User: The target is copper resistance protein CopC from a Gammaproteobacteria bacterium.

Target sequence: MKSKSFLRFPAVLATLIVSLAAYAHTPLKTSSPAADSTVAQASAIEVEFNGPVRLVRLQVMQGEVEIPTEFSMNPEPVAAYRIDAPDIPAGKITVEWAAIGADGHTLTDTFSFTVDPNAAATAGN

Starting nanobody, numbered sequentially: QVQLVESGGGLVQVGGSLRLSCVVSGSAFGSNDIGWYRQAPGKRREMVADIFPGDITIYAGSVKGRFTISRDNAKKTSYLQMNNVKPEDTGVYYCRLIQRRSYWGQGTQVTVSS

The predicted pose of the binder on its target:
């Protein structure tokens, strides 16, 4: 009498494992100038995050030289920052930033762009 | 004119503690960011900890909860207290000050042994 072994088991096992949110390593939503872009000039750095953060560093560097900015810490978390930097020179510019997210985690990264005054000269005719 | 001198490196057993010091001369010190970076053989130099004006601190995820950065403005000195060290903490530790440019110390070796 072996006729009862098949009854209890609908042989359905659908295991759906969606692993992973691999976070891309772009914790910024956007920046201006954009990362890896070339612009004719820059006089401000804008950064936007996916949510409110407390920005604690924004430093503009050319090599080891710090370019002055008007950055100051804001005690209130916001999602977007504009920092005036009127003296950004031509060449490769690196922005170093750090922020504290709402969950208390530190976010830190760098991005670079190039200032080339001749970029606009080729766009005309 | 700005000089940074690290000290306090050496050999430390896994799970042990070590305190690094960075003495700064030629700078106002307390109005600047000062940080600790490290470089393991064959790897890029990485941020370990930074302290900002107002004594706001940040840490790399790999050291948060184990390392503490602090400073003494009267002595123009930053400290990195390294607790519960791991083999991956081995490397040369540098302090960095940004005042119109980056200034780096010469580094101090930390070696974690089992």
């Amino acid at each position: 009498m072996k006729s009862k072994s098949f009854l209890r088991f609908p042989a359905v096992l659908a295991t759906l494992i969606v692993s992973l949110a691999a976070y891309a390593h772009t914790p910024l939503k956007t920046s201006s100038p954009a990362a890896d872009s070339t612009v004719a000039q820059a006089s401000a750095i804008e950064v936007e995050f996916n949510g409110p953060v407390r920005l604690v560093r924004l430093q503009v560097m050319q090599g080891e030289v710090e370019i002055p900015t008007e950055f100051s810490m804001n005690p209130e978390p916001v999602a977007a920052y504009r920092i005036d930097a009127p003296d950004i020179p031509a060449g490769k510019i690196t922005v170093e930033w750090a922020a504290i997210g709402a969950d208390g985690h530190t976010l830190t990264d760098t991005f670079s762009f190039t200032v080339d005054p001749n970029a606009a000269a080729t766009a005309g005719n | 004119q700005v000089q940074l001198v690290e000290s306090g490196g050496g050999l430390v057993q896994v799970g042990g503690s070590l305190r690094l010091s960075c003495v700064v001369s030629g700078s106002a010190f307390g109005s600047n960011d000062i940080g600790w970076y490290r470089q393991a053989p064959g790897k890029r130099r990485e941020m370990v900890a930074d302290i900002f004006p107002g004594d706001i601190t940040i840490y790399a995820g790999s050291v948060k909860g184990r390392f503490t950065i602090s400073r003494d403005n009267a002595k123009k000195t930053s400290y990195l207290q390294m607790n519960n060290v791991k083999p991956e903490d081995t490397g040369v530790y540098y302090c960095r000050l940004i005042q119109r440019r980056s200034y780096w110390g010469q580094g101090t070796q930390v070696t974690v042994s089992s």

All structures and binding changes discussed here are computational predictions, not experimental observations.

What does R96→M + S102→N do to the binder?

Expert: The variant ranks far worse than the start, which remains the baseline. In the binder's CDR3, R96 forms a salt bridge with target E96, despite lying near the positive target R57. Binder S102 rests against target E64 and hydrogen-bonds to it, including backbone to backbone. The variant has no reliable placement. Methionine cannot keep the salt bridge, but either edit could be responsible.

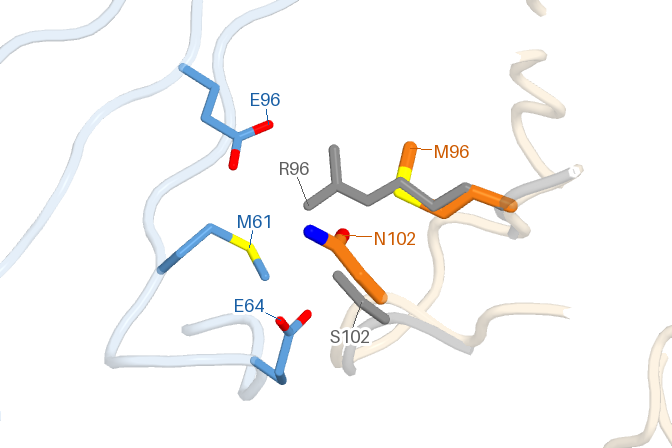
R96→M + S102→N on the baseline's pose near target M61, E64 and E96, with old side chains gray, new ones orange and target residues blue. These views use one predicted model apiece and draw its polar contacts as dashes; the description keeps to bonds found in a majority of the models.

User: What about F52→L?

Expert: The modelled interaction gets stronger, and this becomes the baseline. In CDR2, F52 lies against target V56, R57 and M73. Leucine keeps the V56 and R57 contacts, while binder D33 gains a salt bridge to R57. The smaller hydrophobic side chain may give that arginine room to reach the aspartate.

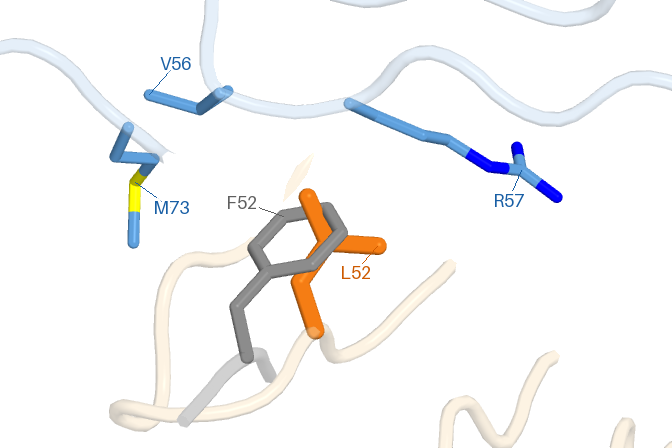
F52→L beside target V56, R57 and M73.

User: And L52→D + Y59→T?

Expert: This ranks far worse, with no dependable binding geometry. Binder Y59 only grazes target T108, whereas L52 sits against target V56 and R57. Putting a charge beside the valine is plausibly costly, though the edits are not separated.

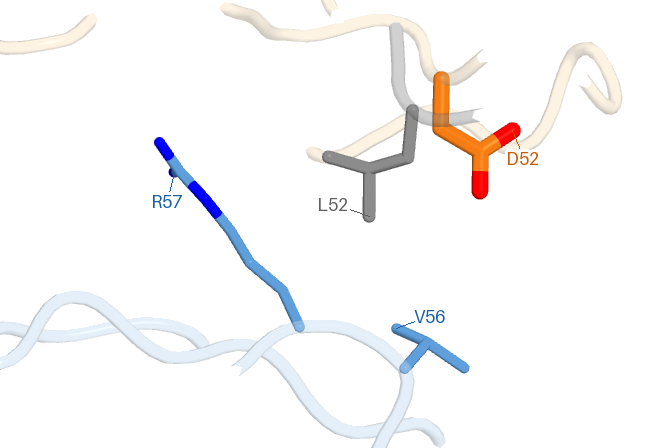
L52→D on the baseline's pose, beside target V56 and R57.

User: How does D50→F + S102→Y fare?

Expert: The modelled interaction gets much weaker, and the binder's position becomes uncertain. Phenylalanine removes the charge that pairs binder D50 with target R57. Tyrosine adds a large ring where the small S102 fits against target E64. Lost charge pairing, crowding or both could explain it.

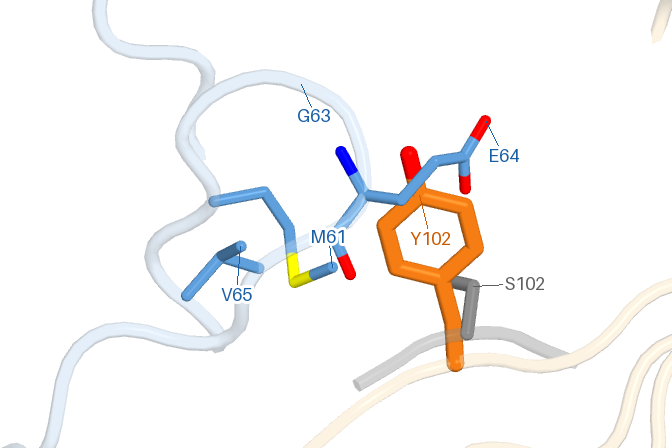
S102→Y on the baseline's pose, near target M61, G63, E64 and V65.

User: What happens with I56→L + R100→G?

Expert: It ranks better, and both edits enter the baseline. Leucine keeps isoleucine's hydrophobic contacts with target V56 and M73. Glycine retains the backbone-to-backbone hydrogen bond with target E66, and its backbone also gains a bond to that residue. Glycine's flexibility may help CDR3 settle there, but neither edit can be credited alone.

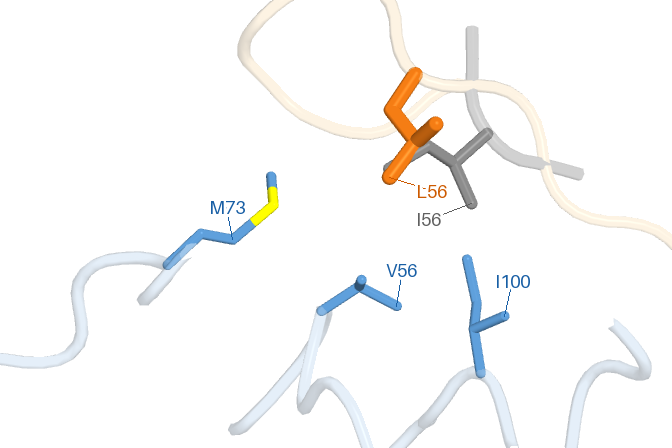
I56→L near target V56, M73 and I100.

User: What about L52→Q + R96→H?

Expert: The variant ranks far worse and cannot be placed reliably. Glutamine brings a polar group to binder L52's contact with target V56 and R57. Histidine, shorter than arginine and mostly neutral, is unlikely to preserve the salt bridge to target E96. Both may contribute.

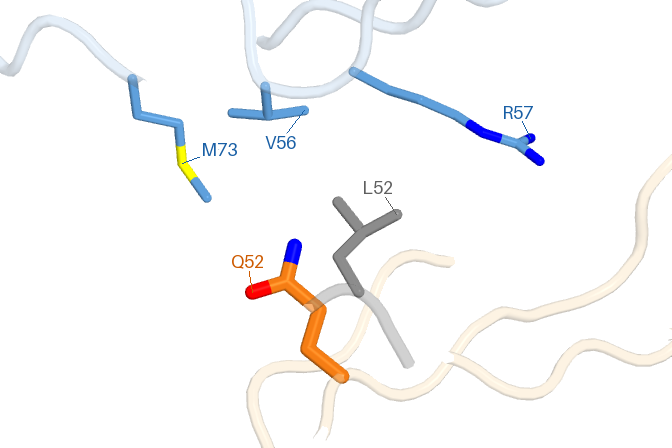
L52→Q on the baseline's pose, near target V56, R57 and M73.

User: And I98→F alone?

Expert: The modelled interaction gets much weaker. Binder I98 rests on target E66, while phenylalanine also reaches Q59 and M61, and binder R96 gains a hydrogen bond to target Q59. However, binder L56 loses target M73, and G100 loses its added bond to target E66. The ring may win local contacts by displacing the binder elsewhere.

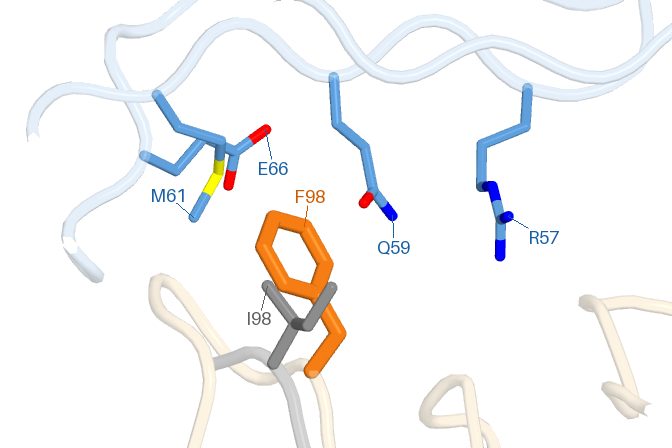
I98→F among target R57, Q59, M61 and E66.

User: What does D33→E do?

Expert: The ranking is essentially unchanged, so the baseline stays. In CDR1, glutamate keeps aspartate's salt bridge to target R57 and hydrogen bond to target Q59. Its longer chain also leans on R57, while binder L56 loses target M73. These changes may offset each other.

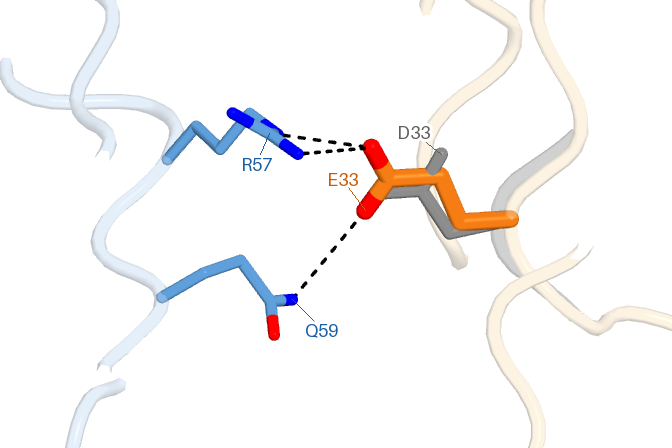
D33→E beside target R57 and Q59.

User: How about L56→Y + R96→F?

Expert: It ranks far worse, without a trustworthy docked arrangement. Tyrosine may be too bulky where binder L56 meets target V56 and M73, and phenylalanine cannot replace R96's charge pairing with target E96. Any relief from repulsion by target R57 appears insufficient to compensate.

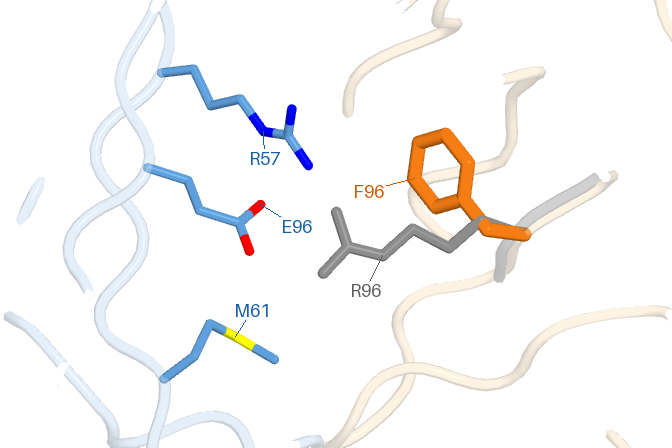
R96→F on the baseline's pose, near target R57, M61 and E96.

User: And I58→S + I98→Q?

Expert: The modelled interaction becomes much weaker, and no clear binding mode emerges. The binder's I58 lies against target T106, and its I98 against target E66. Both replacements are polar, so the loss of nonpolar packing at either site is a possible cause.

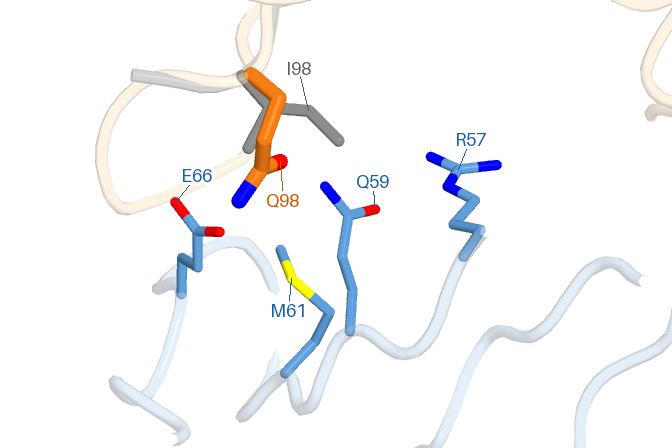
I98→Q on the baseline's pose, near target R57, Q59, M61 and E66.

User: What about A28→T?

Expert: It ranks about the same and is not kept. Neither alanine nor threonine makes a persistent target contact at this CDR1 position, which probably explains the indifference.

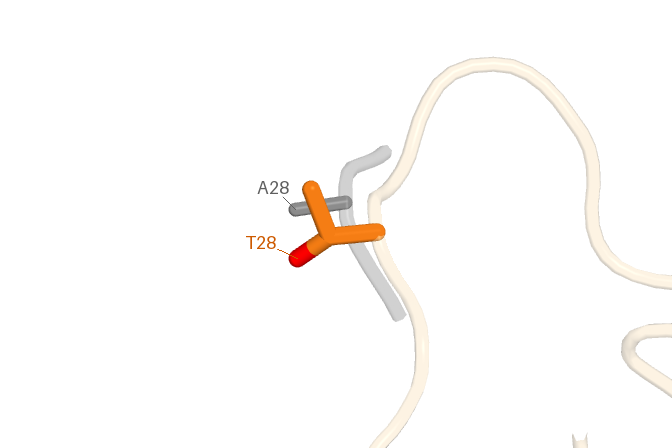
A28→T, with no target residue close enough to draw.

User: What comes of P53→F + I98→T?

Expert: The modelled interaction holds roughly level, and the baseline stays. Phenylalanine settles against target M73, which binder P53 only brushes. Threonine gives up I98's packing on target E66, merely skimming it and Q59. Also lost are binder D33's salt bridge to target R57, G100's added bond to target E66 and a hydrogen bond from S102 to target E64. The new M73 contact may compensate.

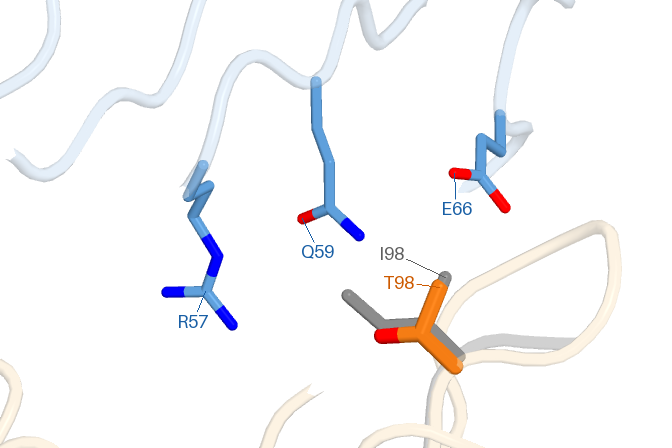
I98→T near target R57, Q59 and E66.

User: And I98→L + R101→K?

Expert: This ranks worse. Leucine adds target Q59 and M61 to the E66 contact, but binder G100 loses its added bond to E66, as with I98→F. Binder R101 lies against target E64, whereas lysine only grazes E64, V65 and E66. Either loss could matter, even though both edits are chemically conservative.

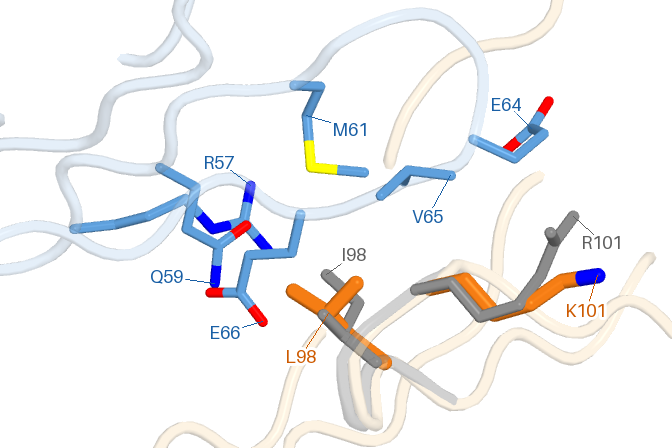
I98→L + R101→K near target Q59, M61, E64, V65 and E66.

User: How does R96→Y + R101→N fare?

Expert: The modelled interaction gets far weaker, leaving the binder's placement unresolved. The edits remove the arginine that pairs with target E96 and the one resting on target E64. CDR3 probably benefits from positive charge facing these acidic residues.

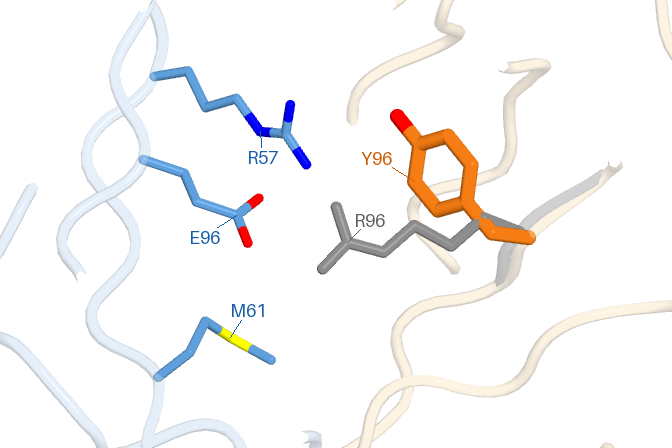
R96→Y on the baseline's pose, near target R57, M61 and E96.

User: What about G100→A?

Expert: It ranks far worse, and no convincing complex is predicted. Binder G100 bonds to target E66 through its backbone, which an added methyl group might disturb. Yet arginine at this position also allows a backbone bond in earlier designs, so the contacts do not explain so large a drop.

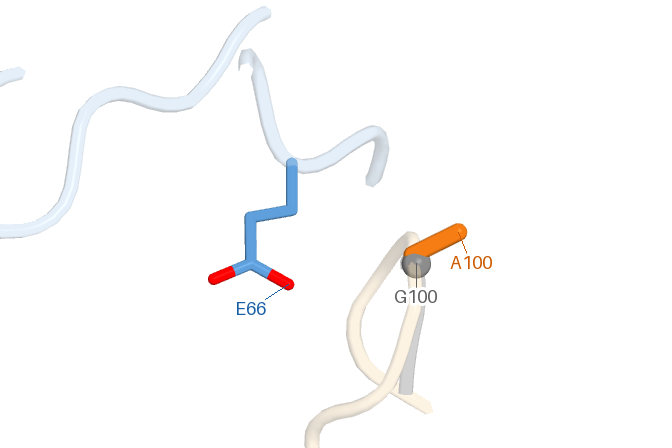
G100→A on the baseline's pose, beside target E66.

User: And D33→E + P53→K?

Expert: The modelled interaction gets stronger, making this the baseline. Binder E33 keeps the salt bridge to target R57 but lacks D33's hydrogen bond to target Q59. Lysine brushes target M73, as proline does, and also E66. Since D33→E alone is neutral, the gain likely involves K53, by itself or together with E33. Attraction to target E66 is possible, though the contact is faint.

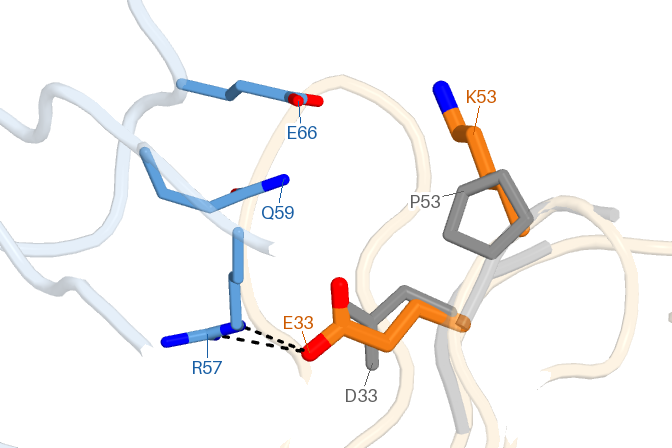
D33→E + P53→K near target R57, Q59 and E66.

User: What does L52→F + K53→L do?

Expert: The variant ranks far worse and has no well-defined placement. It restores the larger ring beside target V56 and R57 and removes the positive charge near target E66. The earlier F52→L result suggests the ring costs something, but the starting design docks with F52, so K53→L or the altered surroundings may also matter.

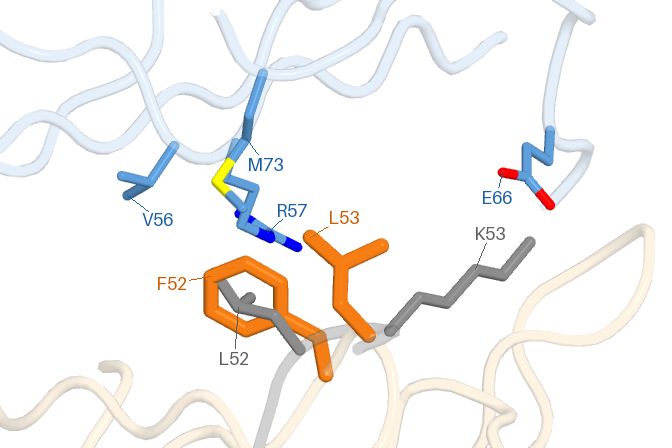
L52→F + K53→L on the baseline's pose, near target V56, R57, E66 and M73.

User: Which design is best overall, and what does this target want?

Expert: The best carries D33→E + F52→L + P53→K + I56→L + R100→G. It ranks far better than the start, and its interface is predicted with confidence.

Final sequence: QVQLVESGGGLVQVGGSLRLSCVVSGSAFGSNEIGWYRQAPGKRREMVADILKGDLTIYAGSVKGRFTISRDNAKKTSYLQMNNVKPEDTGVYYCRLIQGRSYWGQGTQVTVSS

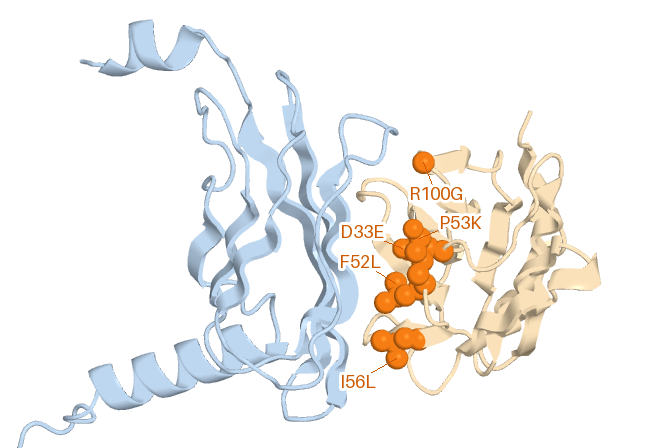
The whole final complex, with the target pale blue, the binder pale orange and side chains that differ from the start as orange spheres.

The predictions favor complementary charges: acidic side chains at binder positions 33 and 50 for target R57, and arginine at 96 for target E96. They also favor medium-sized hydrophobic residues, with binder L52 on target V56 and R57, L56 on V56 and M73, and I58 on T106. From the framework, M47 rests on target T108, and K64 hydrogen-bonds to the backbone of target G104.

Along the target's acidic loop, the preferred binder has G100 offering its backbone to E66, while R101, S102 and W104 engage target E64. Lysine at binder position 53 appears helpful alongside E33.

The predictions argue against phenylalanine at binder position 98, despite its added contacts, and alanine at 100. Variants that replace binder R96, D50 or S102, or make 52 or 58 polar, also rank far worse, although each carries a second edit that may share the blame.